The target is a bacterial regulatory helix-turn-helix protein of the AraC family.

Target sequence: MSNSPDTTTYLRDLARLRRVRDRIDREYAQPLDVEALAQGVSMSAGHLSRQFRAAYGESPYSYLMTRRIERAMALLRRGDLSVTEVCFEVGCSSLGTFSTRFAELVGVPPSVYRREAAQASDGLPPCVEKQVTRPVRQRETPEAGSA

Starting binder sequence: DEEEEEELEETLLELIKEYLEFRKVYRKAMRELIKEARKSGSPEGWRALFDFKLGYNKVQRRFEDLILAYYERLQ

All structures and outcomes described here are computed predictions, and none comes from an experiment.

## Round 1: I16->F

I16, on the binder's first helix, rests against target Y10 and L11. With I16->F, the design ranks far worse than the starting sequence, which remains the current lead. The phenylalanine keeps both partners and reaches target T7, but the binder shifts and its R47 leaves target V106. The ring may be too bulky for the original arrangement.

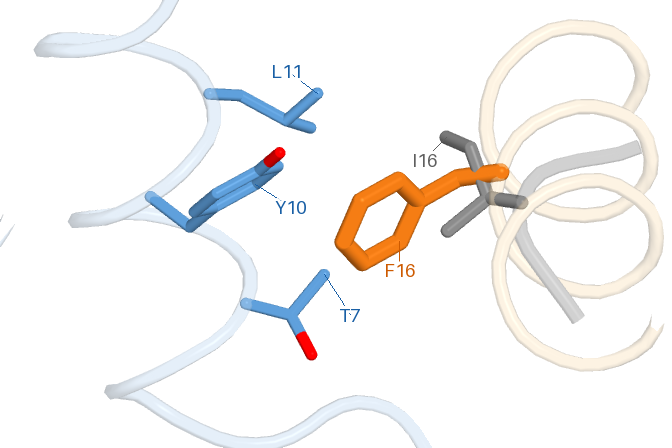
I16->F beside target T7, Y10 and L11, with the old side chain gray, the new one orange and target residues blue. Throughout, dashed lines are the polar contacts of just the one model drawn; a bond that most other predictions lack is treated as absent in the text.

## Round 2: R61->N

On the binder's second helix, R61 forms salt bridges with target D22 and D25 but lies near the positive R18 and R21. R61->N leaves computed binding essentially unchanged and is not kept. The asparagine hydrogen-bonds to target R18, and this, together with relief from repulsion, plausibly offsets the lost salt bridges.

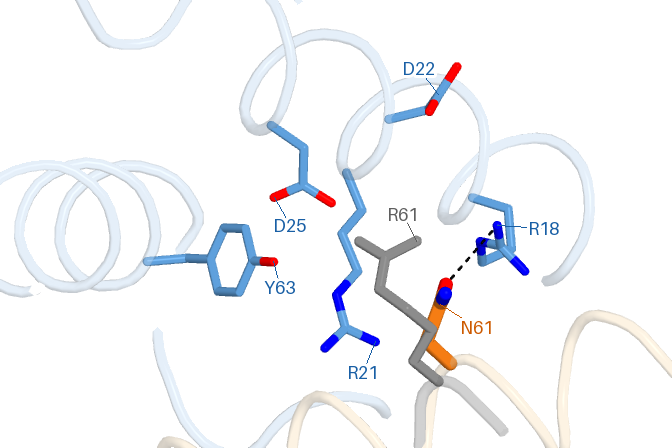
R61->N among target R18, R21, D22 and D25.

## Round 3: R47->M and E64->V

Both mutations fall on the second helix. Binder R47 touches target V106, while E64 lies against target L14 and Y56, hydrogen-bonds to that tyrosine and pairs with R18 and R21. The double mutant is predicted to bind more tightly and becomes the current lead.

M47 contacts target V106 and Y113, and its backbone hydrogen-bonds to that of V106. V64 gives up the polar interactions and sits against target L14 and R18. Nonpolar side chains seem to suit these partly hydrophobic patches, although neither mutation can be credited alone.

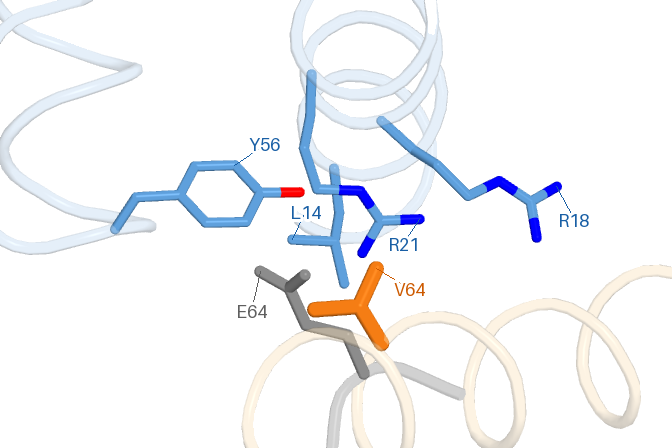
E64->V with target L14, R18, R21 and Y56.

## Round 4: I16->Y and R23->Q

On the first helix, binder I16 touches target Y10 and L11, while R23 meets target A55 and hydrogen-bonds to the backbone of A54. Together, these mutations are predicted to diminish binding and are dropped. Y16 trades target L11 for T7, and the shorter Q23 loses the hydrogen bond. Either loss could be responsible.

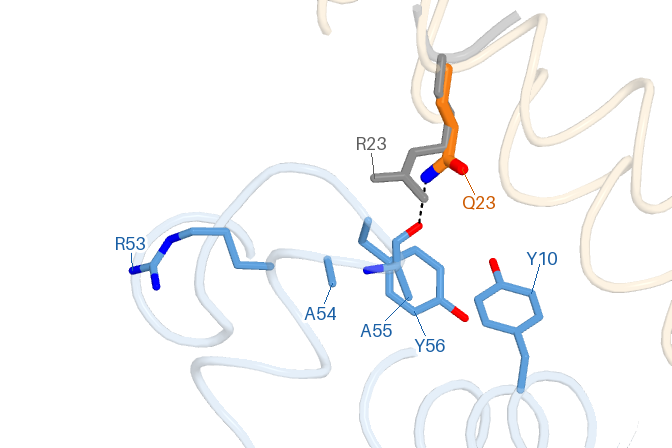
R23->Q near target Y10, A54 and A55.

## Round 5: M47->I and R61->E

Binder M47 engages target V106 and Y113, and R61 pairs with target D25 near R21 and R67. Computed binding goes down with the two mutations, so the current lead stands. I47 only grazes target V106, and E61 puts a negative charge beside target D25. Poorer packing, repulsion or both may contribute.

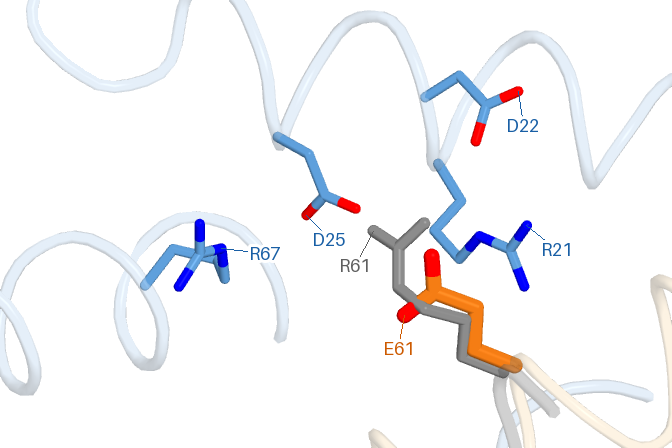
R61->E among target R21, D22, D25 and R67.

## Round 6: N57->R

Midway along the second helix, binder N57 only brushes target E58, Y63 and T66. N57->R ranks about level with the current lead and is not adopted. The arginine forms a salt bridge to target E58 and hydrogen bonds to T66 and the Y63 backbone. The contacts do not explain why no benefit follows.

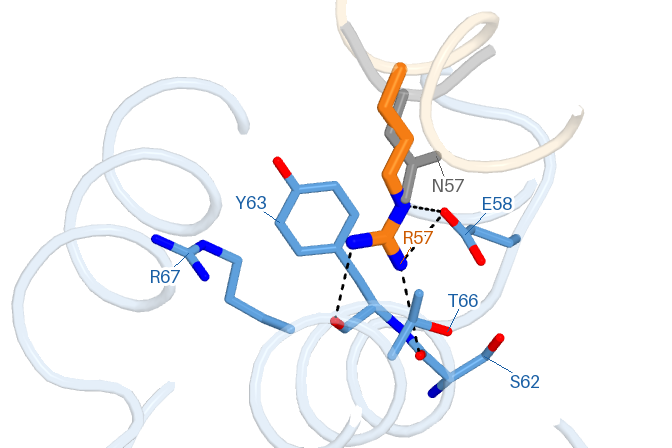
N57->R with target E58, Y63 and T66.

## Round 7: P43->L and D65->Y

Early in the second helix, binder P43 touches target V108; farther along, D65 forms salt bridges with target R18 and R21. This variant is expected to be a far weaker binder and is discarded. Its position on the target cannot be modelled reliably, so the new contacts are unknown. Removing an acid beside the arginines is one possible cause.

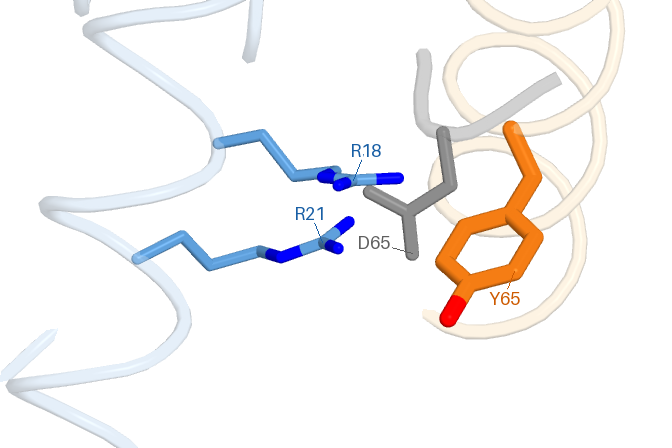
D65->Y with target R18 and R21.

## Round 8: E9->D and K53->E

E9, on the binder's first helix, skims target M1. K53, on the second, pairs with target E58 and touches T66. The double mutant ranks worse and is set aside. D9 has no lasting contact, while E53 hydrogen-bonds to target T66 but faces the negative E58. That charge reversal is the likelier cause, though it is not isolated.

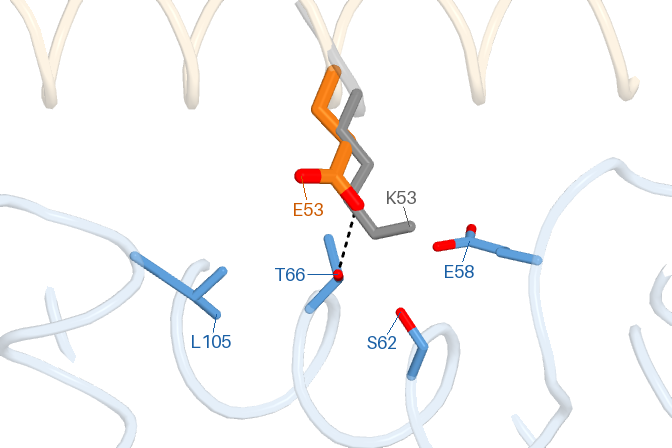
K53->E near target E58 and T66.

## Round 9: N57->R and R61->K

Binder N57 lightly contacts target E58, Y63 and T66, while R61 lies along target R21 and pairs with D25. Predicted binding holds steady, and the current lead stays. R57 gains a salt bridge to target E58, whereas K61 keeps target R21 but loses D25. The effects may cancel, or both may be small.

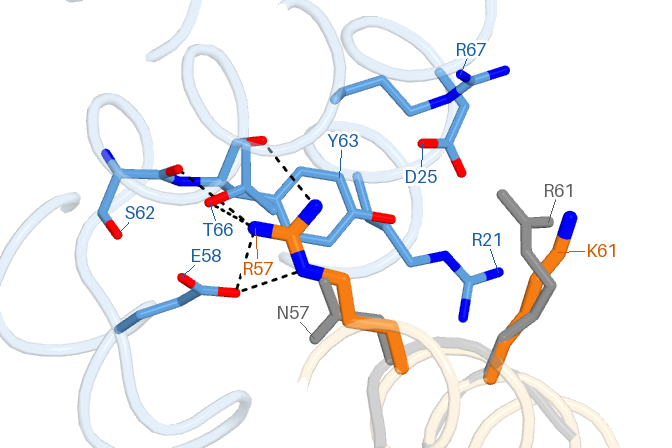
N57->R and R61->K with target R21, D25, E58, Y63 and T66.

## Round 10: Q60->L

Q60, on the binder's second helix, leans on target Y56 and hydrogen-bonds to the backbone of A55. Q60->L is predicted to boost binding and joins M47 and V64 in the current lead. Leucine gives up the hydrogen bond but stays against target Y56. A hydrocarbon side chain probably suits the aromatic ring better and costs less to remove from water than an amide. Leucine's preference for helices may also help.

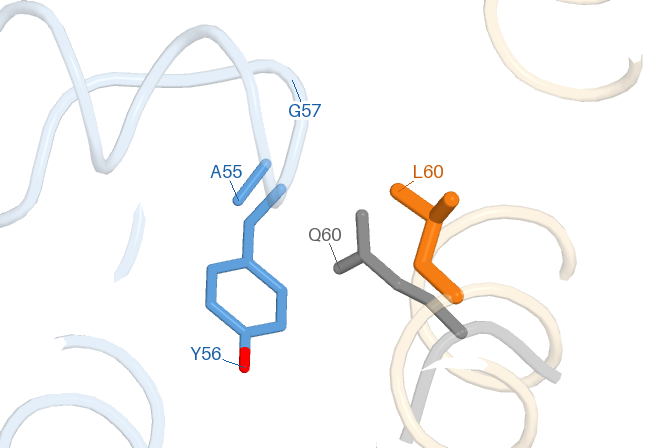
Q60->L beside target A55, Y56 and G57.

## Round 11: N57->R

In the new lead, binder N57 rests on target Y63. N57->R again makes no clear difference to computed binding and is left out. The arginine now forms salt bridges with target E58 and E70 and contacts Y63 and T66. Immobilizing and desolvating a long, charged side chain may cost about as much as these interactions return.

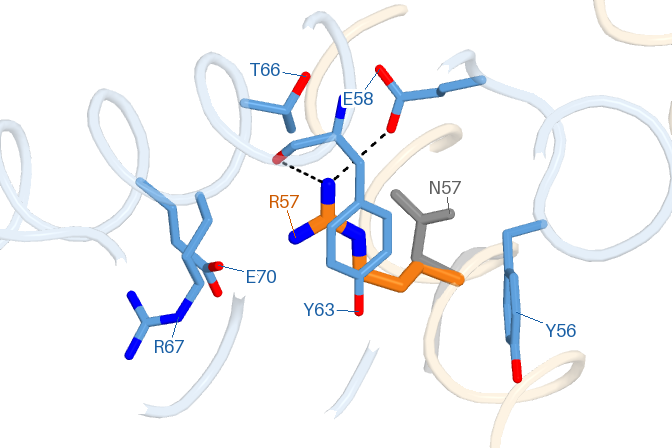
N57->R among target E58, Y63, T66 and E70.

## Round 12: D65->F

Binder D65 pairs with target R18 and R21. With D65->F, the design is predicted to bind far more weakly, so the aspartate stays. The ring scarcely reaches target R18, and the salt bridges disappear. Negative charge appears important here, which would also fit the result with tyrosine in round 7.

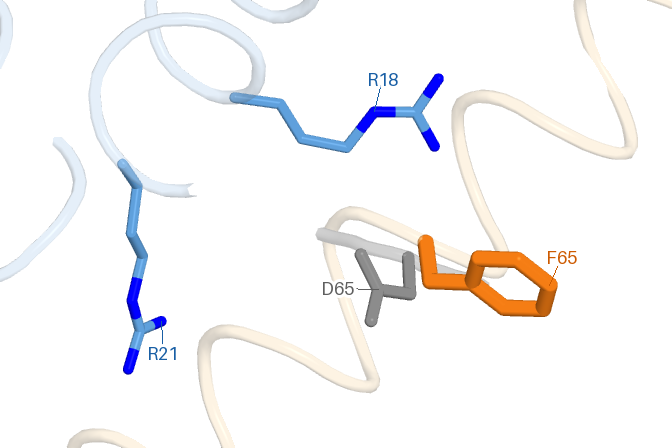
D65->F beside target R18 and R21.

## Round 13: E9->K and L54->F

Binder E9 brushes target M1 and S2, and L54, on the second helix, lies against target E70. The pair of mutations ranks worse than the current lead and is dropped. K9 grazes target N3. F54 still meets target E70, but binder M47 loses target Y113 and binder F50 loses target I69, suggesting that the larger ring disturbs neighboring packing.

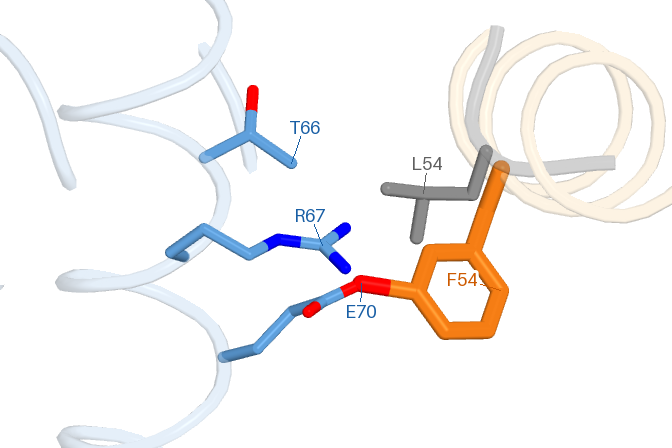
L54->F with target T66, R67 and E70.

## Round 14: R61->K

Binder R61 now touches target R21 and Y56, hydrogen-bonds to Y63 and sits near the positive R67. R61->K ranks about the same and is not retained. Lysine keeps the packing and exchanges the hydrogen bond for a salt bridge with target D25, apparently an even trade.

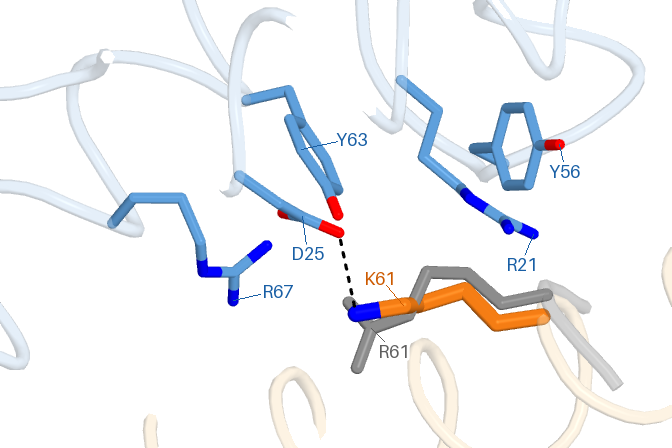
R61->K among target R21, D25, Y56 and Y63.

## Round 15: E9->K

Binder E9 makes only glancing contact with target M1 and S2. Computed binding hardly moves with E9->K, leaving the current lead in place. The lysine settles against target S2. Since this charge reversal is tolerated alone, L54->F is the probable source of the decline in round 13.

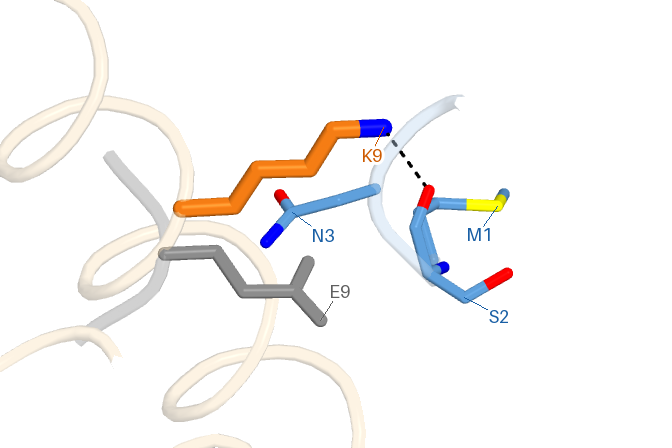
E9->K near target M1, S2 and N3.

## Round 16: V64->A

Binder V64 sits against target L14 and Y56. The V64->A variant is expected to be a weaker binder, so valine is kept. Alanine reaches the same residues, but binder I16 loses target L11 and binder D65 loses its salt bridge to target R18. The smaller side chain probably fills the site less well, letting other contacts slip.

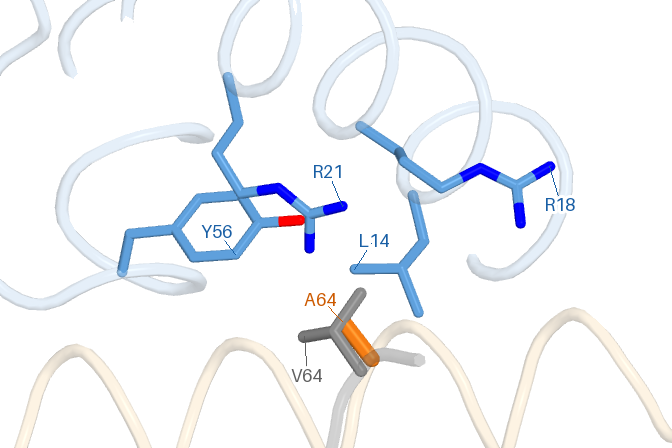
V64->A with target L14, R18, R21 and Y56.

## Round 17: L13->N

L13, on the binder's first helix, just reaches target T7. L13->N has little effect on predicted binding and is not carried forward. The asparagine makes no persistent contact with the target, and the leucine presumably had little to contribute there.

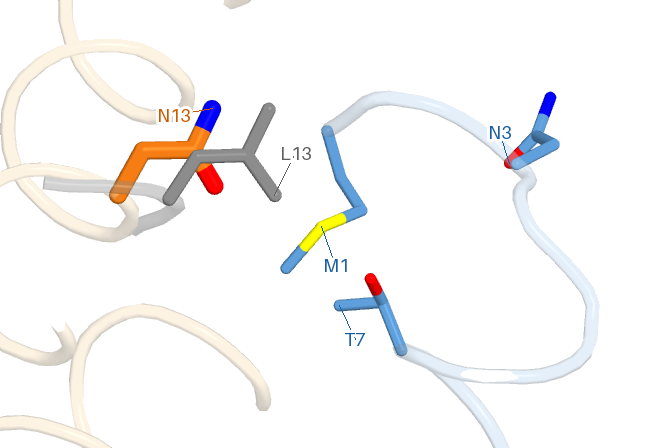
L13->N near target M1, N3 and T7.

## Round 18: E9->K and L13->N

Binder E9 skims target M1 and S2, and L13 skims target T7. Combined, the mutations rank alongside the current lead, which stands. K9 lightly touches target S2 and N3, while N13 rests on target S2. As with the single mutations, this edge of the interface seems indifferent to the changes.

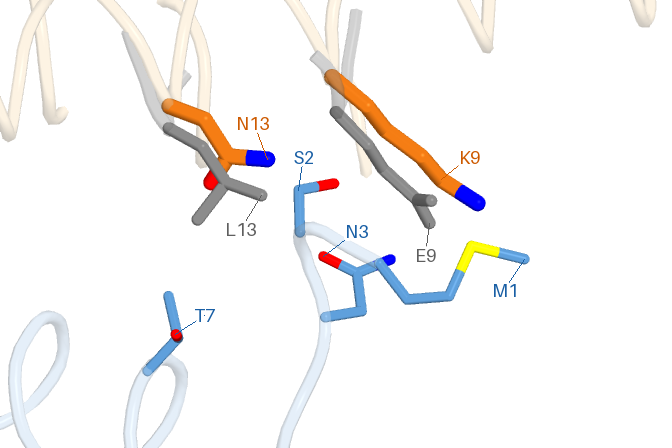
E9->K and L13->N with target M1, S2, N3 and T7.

## Round 19: E72->Q

Near the end of the second helix, binder E72 forms a salt bridge with target R18. E72->Q is predicted to bind about as tightly as the current lead and is not adopted. The glutamine has no stable partner on the target. The lost bridge may be dispensable because binder D65 already pairs with the same arginine.

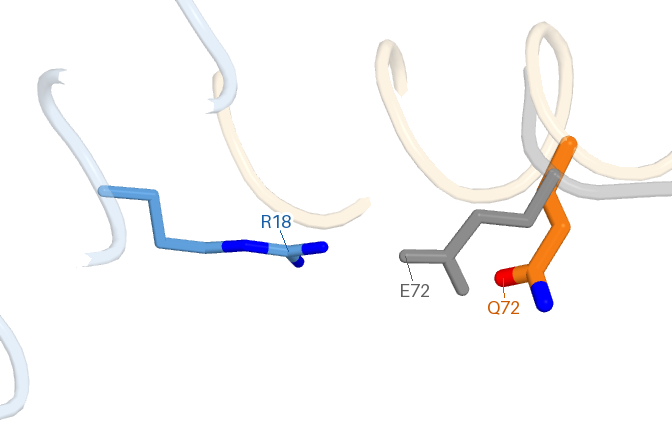
E72->Q beside target R18.

## The final design

The best design is the lead from round 10, carrying R47->M, Q60->L and E64->V. It ranks better than the starting design, and its interface is predicted with confidence.

Final binder sequence: DEEEEEELEETLLELIKEYLEFRKVYRKAMRELIKEARKSGSPEGWMALFDFKLGYNKVLRRFVDLILAYYERLQ

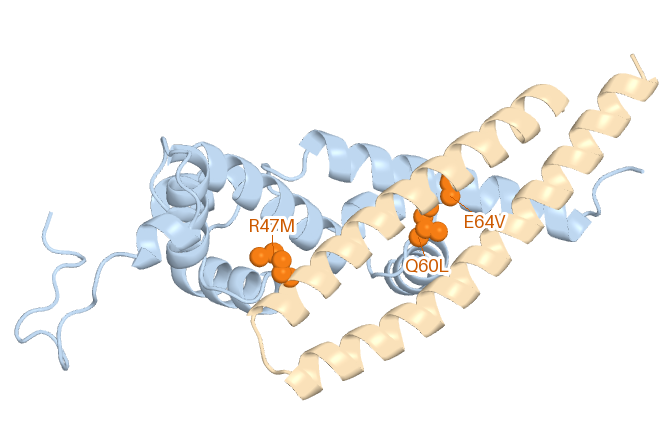
The final complex, with the target pale blue, the binder pale orange and the side chains that differ from the start as orange spheres.

## What the target wants from a binder

The predictions favor a largely nonpolar face on the binder's second helix. Leucine at 60 against target Y56 is the one gain traced to a single mutation. Methionine at 47, against target V106 and Y113, and valine at 64, against target L14 and Y56, are favored as a pair, and alanine at 64 appears too small. Binder F50 and L68, never mutated, extend this face toward target I69 and M73 and toward target L14 and A15, respectively.

Among charged positions, the predictions favor an acid at binder 65, facing target R18 and R21, and less certainly a positive residue at 53, facing target E58. Binder positions 9, 13, 57 and 72 tolerate the mutations tried singly, and 61 accepts asparagine or lysine, so extra polar contacts alone need not raise computed binding.

The changes to avoid are aromatic rings at binder 16 and 65, and probably at 54. Acids at 53 and 61, near the target's own negative charges, also look unfavorable, although each is seen only alongside another mutation.